The target is chorismate lyase from Piscirickettsia: MSVQPIVWQHDATVIGTSCLYQPWLERPYCLTSAIKRVTRRFSVRVLSESSKPLQTLYQSDDMIYQENQVWEREVYLCGDDIPWVYASVVFSAAHPPEILTTLGSRPLGETLFFHPDGRDVARSKMEYAGIDRSCDVYLPAFDLSSQERLYARRSVFSPYWGQVLVTEIFLDTLPDYPLEERTLRV

The starting design is a 94-residue minibinder: MEKFLKKVENLPKLLKKMTVNEVFQEYKDAFFEAVEEELGEPLTEDQILDVGVEFKDVLYMLKDLIEKTGSIDKDLSEYIKNFVKNAVERLKEQ

The predicted pose of the binder on its target:
């Protein structure tokens, strides 16, 4: 059986992505904010929130796990009521802080970037992967895509209330990244 | 708007030597004033959160670009102006 594990790398150019997905992988710091710049109607569709056994899918070298369980929140980030991004937020224990369980349909970015004391939230270096449909892990992203390979980015945020691993998988419904932002010269 | 865009001329220099959060604190009052002027009314608390996070994201993107290329071109003021106008149009549709 030749099921391949997901291989995370720091260089988006080596995962075989097309030039159309590469700006989406590399340019946004907050993906929610970048999506808002290409739609007038942003929304979050919550798929699930549950505790799960710690599995290889949830493991990152940048995260310290408190137990052999995690809590996961899965959403679609939608533009114009169309799912554009599947996102997963994994907390390092089975019971997350109230700030995560009361999030509802709000985007996580407001929680991560609007810190009460004005300090930046620590964020690990971004990792990128191409994920084949044939991978051994069920991913809701493949329910909405006919593509054989989807592209993902992930990082670990370390706010004061604990660490979260945020994984974002881009769906083929995602519009082209804004040309203006691809050509903005520095 | 014009006052904010004048302040934006110094943005690349500050992003080179300050953290994004430090730059955000320096620019936020001028930014929110520009958004309120374009919107035609004061921002609600939810709207402040919304566009504040968007502006902070833009600052992170710009700082990353400066670190990779060393400078920002003259296009920045036009980009920021359009960013504010697009954010206002999105707020109006809420």
């Amino acid at each position: 059986m030749s099921v391949q594990p997901i291989v995370w790398q720091h260089d988006a150019t080596v995962i075989g992505t097309s030039c159309l997905y590469q700006p989406w992988l590399e340019r946004p710091y907050c993906l929610t904010s970048a999506i808002k710049r290409v739609t007038r109607r942003f929304s979050v569709r919550v798929l699930s929130e549950s505790s799960k056994p710690l599995q290889t899918l949830y493991q990152s070298d940048d995260m310290i796990y408190q137990e052999n369980q995690v809590w996961e929140r899965e959403v679609y980030l939608c533009g114009d009521d169309i799912p554009w991004v599947y996102a997963s937020v994994v907390f390092s224990a089975a019971h997350p802080p109230e700030i995560l369980t009361t999030l509802g349909s709000r985007p996580l970015g407001e929680t991560l970037f609007f810190h009460p004391d004005g300090r930046d939230v620590a964020r690990s270096k971004m990792e990128y992967a191409g994920i084949d449909r044939s991978c051994d892990v069920y991913l809701p992203a493949f329910d909405l895509s006919s593509q054989e390979r989807l592209y993902a980015r992930r990082s670990v945020f370390s706010p004061y209330w604990g660490q979260v691993l945020v994984t974002e998988i881009f769906l083929d419904t995602l519009p082209d990244y804004p040309l203006e932002e691809r050509t903005l010269r520095v | 708007m014009e006052k904010f865009l004048k302040k934006v001329e110094n943005l690349p220099k500050l992003l080179k030597k300050m953290t994004v959060n430090e730059v955000f604190q320096e620019y936020k009052d001028a930014f929110f004033e520009a958004v309120e002027e374009e919107l035609g009314e004061p921002l609600t608390e939810d709207q402040i959160l919304d566009v504040g996070v968007e502006f902070k994201d833009v600052l992170y993107m710009l700082k990353d670009l400066i670190e990779k290329t060393g400078s920002i071109d003259k296009d920045l003021s036009e980009y920021i102006k359009n960013f504010v106008k697009n954010a206002v149009e999105r707020l109006k549709e809420q």

The binder lays its third helix across a site with a mixed character. One side is basic, with the target's Lys36, Arg37 and Arg40. The other offers the target's Tyr29, Cys30 and Phe114 for packing, near the acidic Glu110 and Asp120. The binder's second and fourth helices flank this contact, and one of its loops reaches the target's C-terminal tail. All structures and effects on binding described here are computed, and none has been measured. Each mutant is compared with the parent sequence, meaning the best design up to that point.

## Mutant 1: Met61Asp

Met61, on the binder's third helix, packs against the target's Glu181. With aspartate in its place, predicted affinity increases. Asp61 forms salt bridges with the target's Arg27 and Arg37 and a hydrogen bond to its Tyr177, so the gain probably comes from placing a carboxylate among basic side chains.

The binder also shifts. Its Asn21 leaves the target's Gly118 and its Leu49 leaves Phe114, while its Phe24 settles on the target's Pro116 and its Gln25 and Lys28 engage Asp117. This mutant becomes the parent sequence.

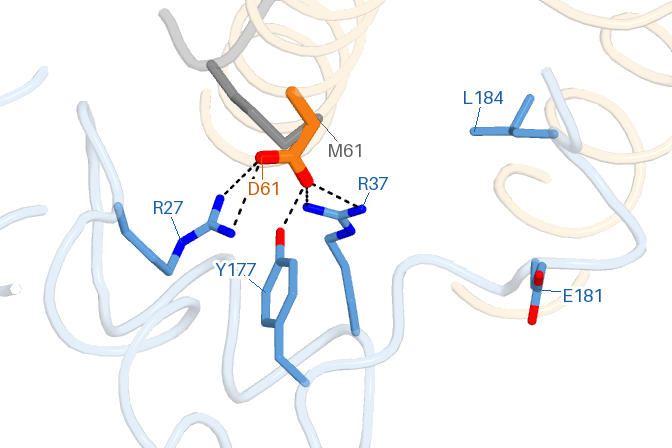
Met61Asp with the target's Arg27, Arg37, Tyr177, Glu181 and Leu184, showing the old side chain in gray, the new one in orange and target residues in blue. Dashes in these pictures mark polar contacts in a single prediction; some don't hold up in repeat predictions, and the text doesn't count them.

## Mutant 2: Tyr60Arg

The neighboring Tyr60 rests its ring on the target's Pro28 and Tyr29. Arginine here is predicted to be very harmful, and the binder can no longer be placed reliably. A flexible, charged chain is probably a poor substitute for a flat ring against these residues. Tyr60 stays.

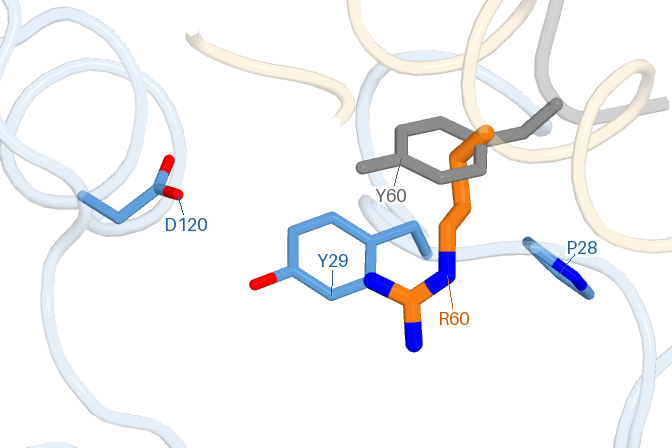
Tyr60Arg beside the target's Pro28, Tyr29 and Asp120.

## Mutant 3: Lys56Met

Lys56, also on the third helix, packs against the target's Tyr29 and Pro116, hydrogen-bonds to the backbone of His115 and pairs with Asp120. Predicted binding is reduced when it becomes methionine. Met56 finds no lasting partner, and the binder's second helix loses its contacts with the target's Pro116 and Asp117. Methionine has similar reach but no amino group, which suggests that the charged tip holds this side chain in place. The lysine is retained.

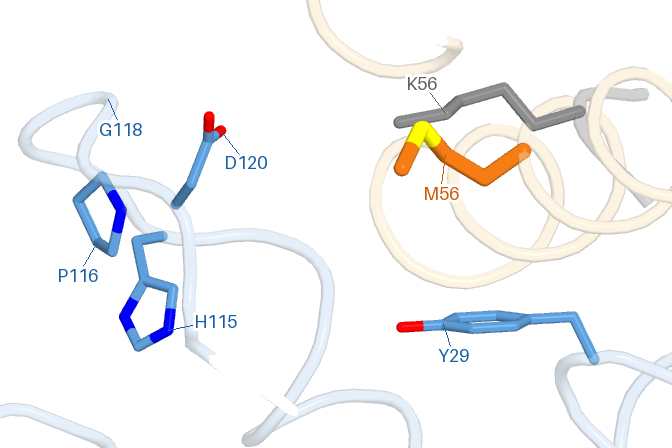
Lys56Met among the target's Tyr29, His115, Pro116, Gly118 and Asp120.

## Mutant 4: Asp75His

Asp75 lies in the loop before the binder's fourth helix and only grazes the target's Thr183. The histidine mutant is predicted to bind worse. His75 is just as peripheral, brushing the target's Leu184, and these local contacts do not explain the loss. The distant second helix again rearranges near the target's Pro116 and Asp117, which may mean that this edge is easily disturbed. The mutation is dropped.

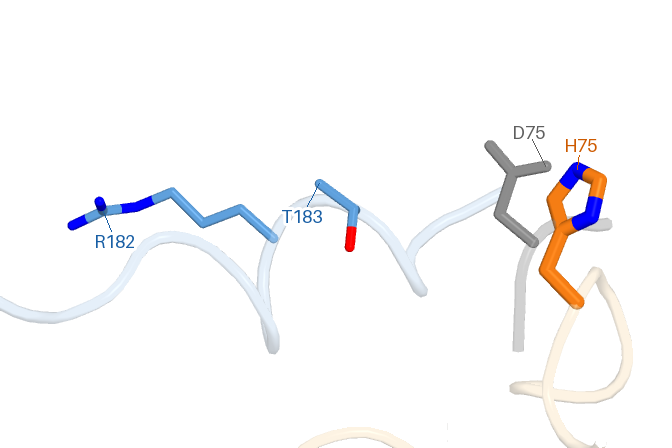
Asp75His near the target's Arg182 and Thr183.

## Mutant 5: Lys56Leu

Leucine now replaces Lys56, the residue that lies on the target's Tyr29 and Pro116 and bonds to His115 and Asp120. Predicted affinity decreases sharply. The binder shifts, and Leu56 packs on the target's Phe113 instead. Both hydrophobic replacements give up the salt bridge and backbone hydrogen bond, and the shorter, branched leucine may also fit the lysine's space less well than methionine does. The parent sequence stands.

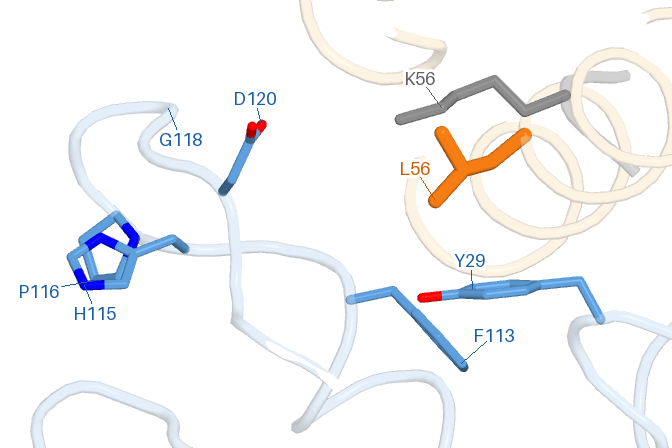
Lys56Leu with the target's Tyr29, Phe113, His115, Pro116, Gly118 and Asp120.

## Mutant 6: Asp61Lys

This mutation reverses the charge of Asp61, which engages the target's Arg27, Arg37 and Tyr177. It is predicted to diminish binding severely, and no credible complex emerges. Lysine would put a positive charge between the arginines. With aspartate ahead of both methionine and lysine, the position appears to favor negative charge, and Asp61 is carried forward.

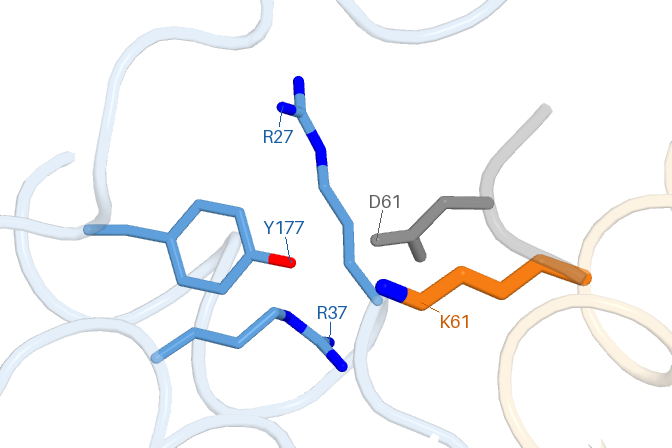
Asp61Lys with the target's Arg27, Arg37 and Tyr177.

## Mutant 7: Glu93Gln

Near the end of the binder's fourth helix, Glu93 forms a salt bridge with the target's Arg40. Exchanging the acid for its amide is predicted to be harmful. Gln93 makes only glancing contact with the arginine. Since the two side chains are nearly the same shape, the missing charge is the likely cause, although the second helix also rearranges. Glutamate is kept.

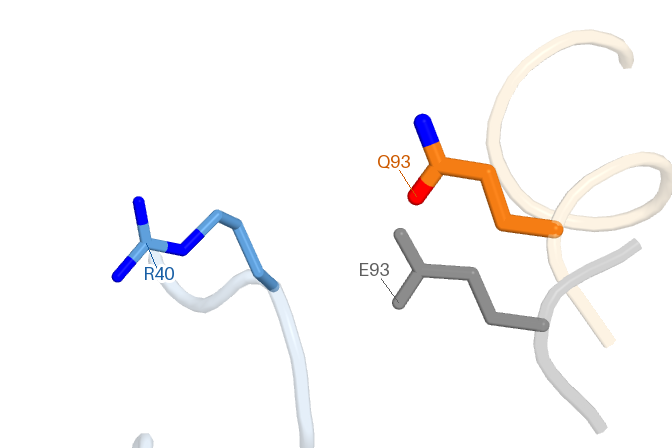
Glu93Gln next to the target's Arg40.

## Mutant 8: Glu54Lys

Glu54, on the third helix, packs against the target's Ser33. With lysine here, predicted binding is greatly reduced and the binder's position becomes uncertain. The glutamate makes no salt bridge in the parent sequence, but the target's Lys36 and Arg37 are close by and would probably repel another positive charge. The mutant is set aside.

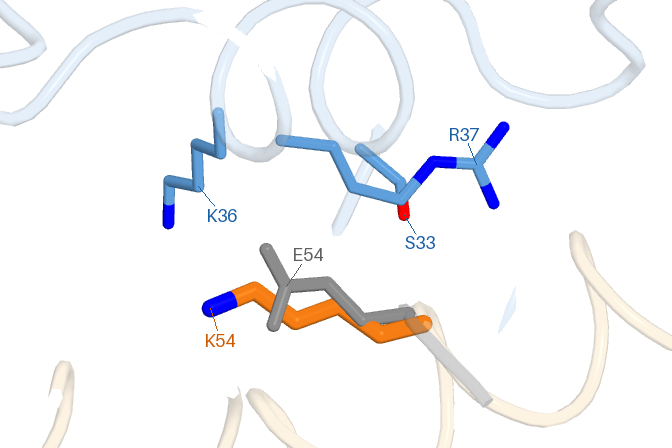
Glu54Lys facing the target's Ser33, Lys36 and Arg37.

## Mutant 9: Asn21Asp

Asn21, on the binder's second helix, makes only slight contact with the target's Gly118. Predicted affinity decreases on changing it to aspartate. The new carboxylate sits near the target's Asp120, and the same helix lets go of Pro116 and Asp117. Repulsion from this acidic target loop is a plausible explanation. Asn21 remains.

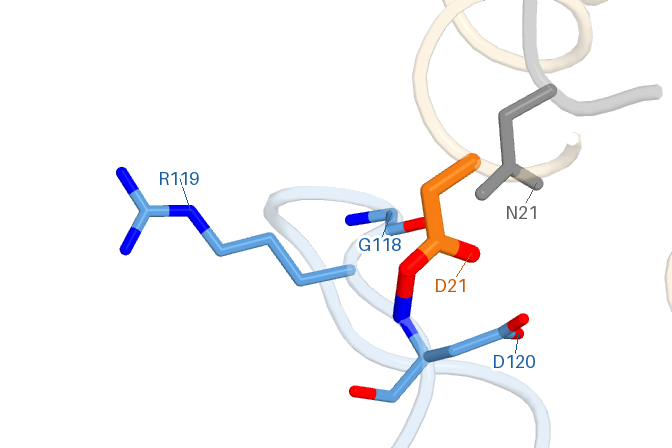
Asn21Asp alongside the target's Gly118, Arg119 and Asp120.

## Mutant 10: Arg90Asp

Arg90, on the fourth helix, packs against the target's Lys36 even though both are positive. The aspartate mutant is predicted to bind worse. Asp90 makes no persistent contact with the target, and the binder's Glu54 and Val53 come away from the target's Ser33 and Tyr29, respectively. Aspartate is probably too short to exploit its complementary charge, while the arginine's packing seems to outweigh the repulsion. The parent sequence is unchanged.

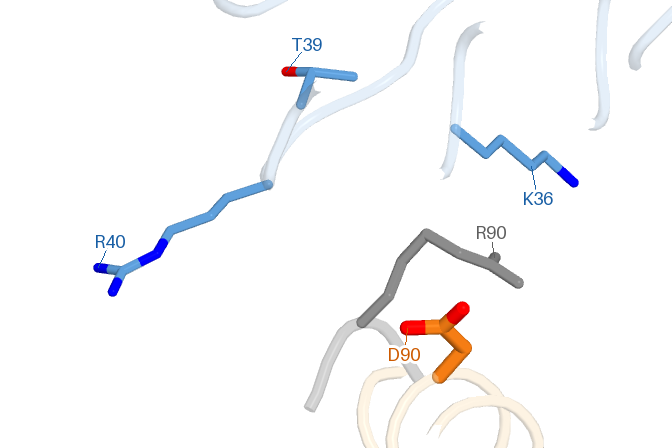
Arg90Asp opposite the target's Lys36, Thr39 and Arg40.

## Mutant 11: Arg90Asn

The same arginine, lying against the target's Lys36, is next replaced by neutral asparagine. This is predicted to diminish binding greatly, leaving no dependable model of the complex. Both short side chains remove the like-charge pairing and both fare worse, which points to a need for reach. Aspartate may suffer less because it retains some attraction to the basic surface. Arg90 is kept.

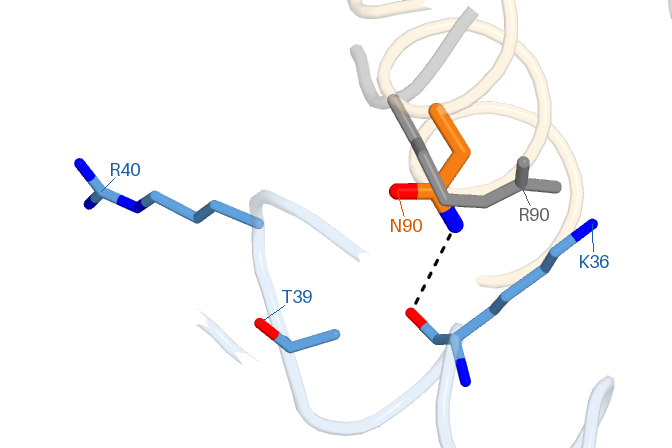
Arg90Asn opposite the target's Lys36, Thr39 and Arg40.

## Mutant 12: Leu49Phe

Early in the third helix, Leu49 packs on the target's Pro116. Phenylalanine is predicted to be highly harmful here, and the binder finds no well-defined placement. The side chain is still hydrophobic, so size or shape is the more likely problem: a rigid ring may not fit against this target loop. Leucine stays.

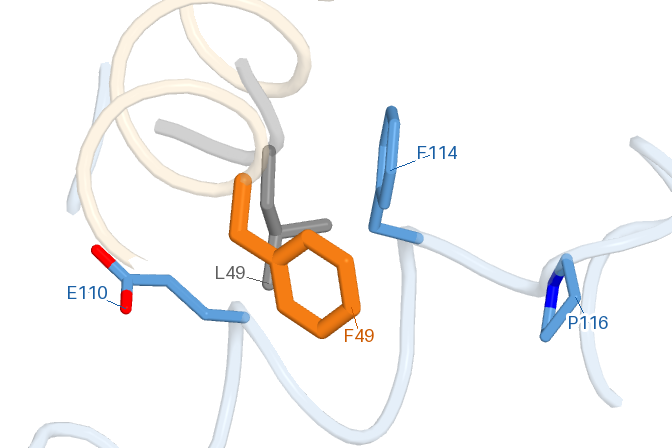
Leu49Phe near the target's Glu110, Phe114 and Pro116.

## Mutant 13: Asp64Phe

Asp64 sits one helical turn beyond the binder's Asp61 and has no consistent contact with the target. Changing it to phenylalanine is predicted to boost binding strongly. The ring packs on the target's Arg27, and since aromatic faces suit an arginine's chain and flat guanidinium group, this probably turns an idle position into a useful one.

The binder's Asp57 gives up a salt bridge with Arg27 but regains hydrogen bonds to the backbone of the target's Tyr29 and Cys30. The binder's Leu65 also picks up the target's Leu179. Met61Asp/Asp64Phe is now the parent sequence.

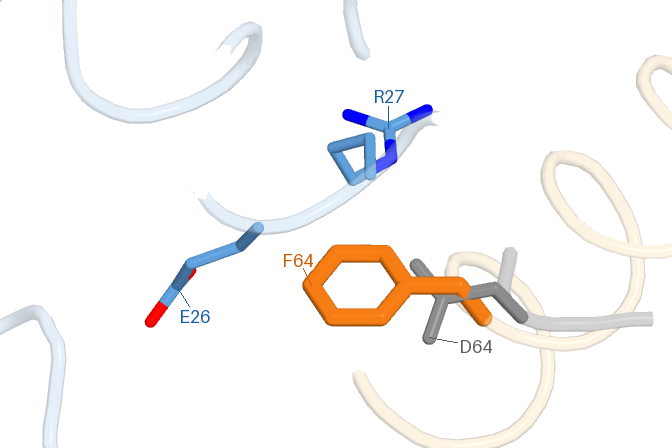
Asp64Phe beside the target's Glu26 and Arg27.

## Mutant 14: Asn86Gln

Asn86, on the fourth helix, lightly brushes the target's Arg40. Lengthening it to glutamine makes predicted affinity decrease steeply. Gln86 just reaches the target's Arg37, while the binder's Glu54 loses its packing on that arginine and its Lys56 loses a hydrogen bond to the target's Tyr29. The longer chain may disturb the arrangement around Arg37, but such faint contacts do not account for so large an effect. The mutation is discarded.

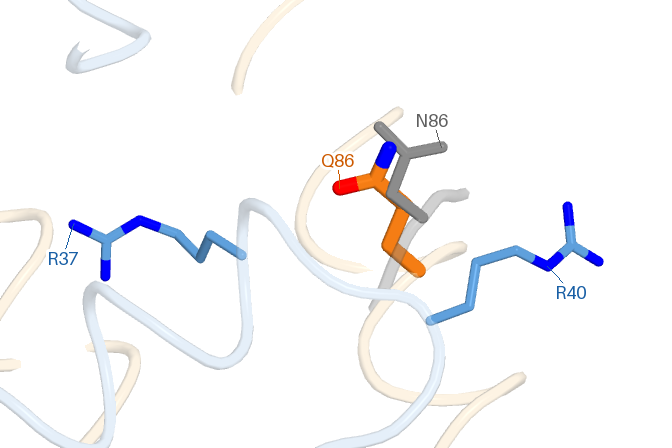
Asn86Gln near the target's Arg37 and Arg40.

## Mutant 15: Leu65Glu

Leu65, late in the third helix, packs against the target's Arg27, Leu179 and Glu181. With glutamate, predicted binding is reduced. Glu65 does form a salt bridge with Arg27, but the leucine's packing is lost and the binder shifts. Arg27 already has an acidic partner in the parent's Asp61, so another probably adds too little to pay for the lost hydrophobic contact. Leu65 is retained.

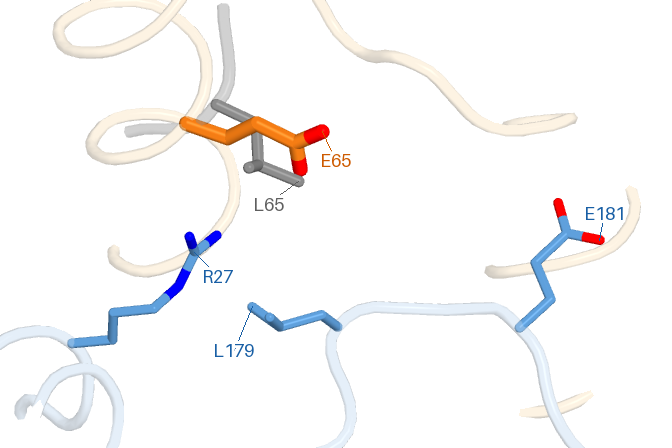
Leu65Glu with the target's Arg27, Leu179 and Glu181.

## Mutant 16: Val53Asp

Val53, on the third helix, nestles against the target's Cys30, Glu110 and Phe114. The aspartate mutant is predicted to bind far worse, and no trustworthy pose is found. A carboxylate here would probably be partly buried in a largely nonpolar pocket, with the like charge of Glu110 beside it. Valine is kept.

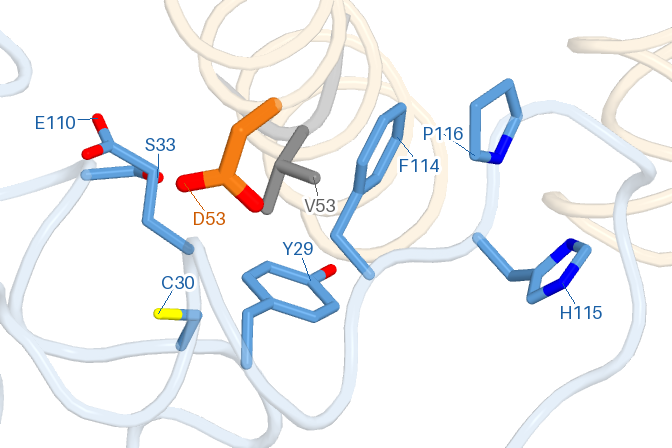
Val53Asp among the target's Tyr29, Cys30, Ser33, Glu110, Phe114, His115 and Pro116.

## The resulting design

The best design is Met61Asp/Asp64Phe, which has a confidently modelled interface and is predicted to bind far better than the starting sequence: MEKFLKKVENLPKLLKKMTVNEVFQEYKDAFFEAVEEELGEPLTEDQILDVGVEFKDVLYDLKFLIEKTGSIDKDLSEYIKNFVKNAVERLKEQ

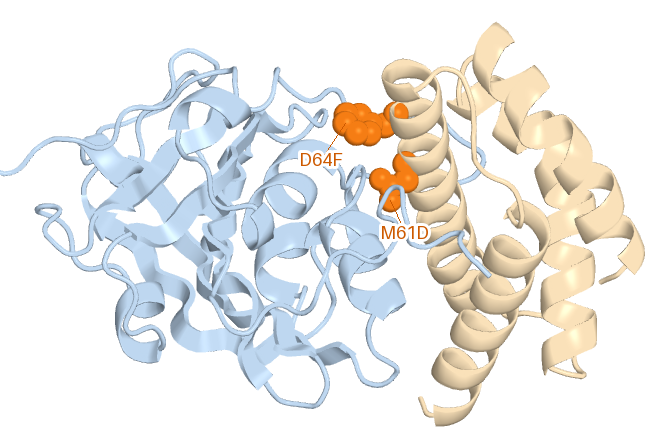
The whole final complex, with the target in pale blue, the binder in pale orange and the side chains changed by Met61Asp/Asp64Phe as orange spheres.

## What this target wants

The predictions favor a binder whose third helix carries the interface and complements the target's Arg27 and Arg37. That means an acid at position 61, an aromatic ring at 64 and a hydrophobic leucine at 65. The binder's Asp57 and Asp50, though never mutated, add salt bridges to the target's Arg37 and Lys36, respectively.

Toward the target's Tyr29 and its loop around Pro116, the favored binder residues are tyrosine at 60, modestly sized aliphatic side chains at 49 and 53, and a lysine at 56 that can both pack and reach the target's Asp120. On the fourth helix, the predictions favor the long arginine at 90 and an acid at 93 near the target's Arg40.

They argue against positive charge at binder positions 54, 60 and 61, negative charge at 21, 53 and 65, and extra bulk at 49 and 86. Although much of the site is basic, an added acid is not always predicted to help, and at positions 65 and 90 the existing packing appears to be worth more than a complementary charge.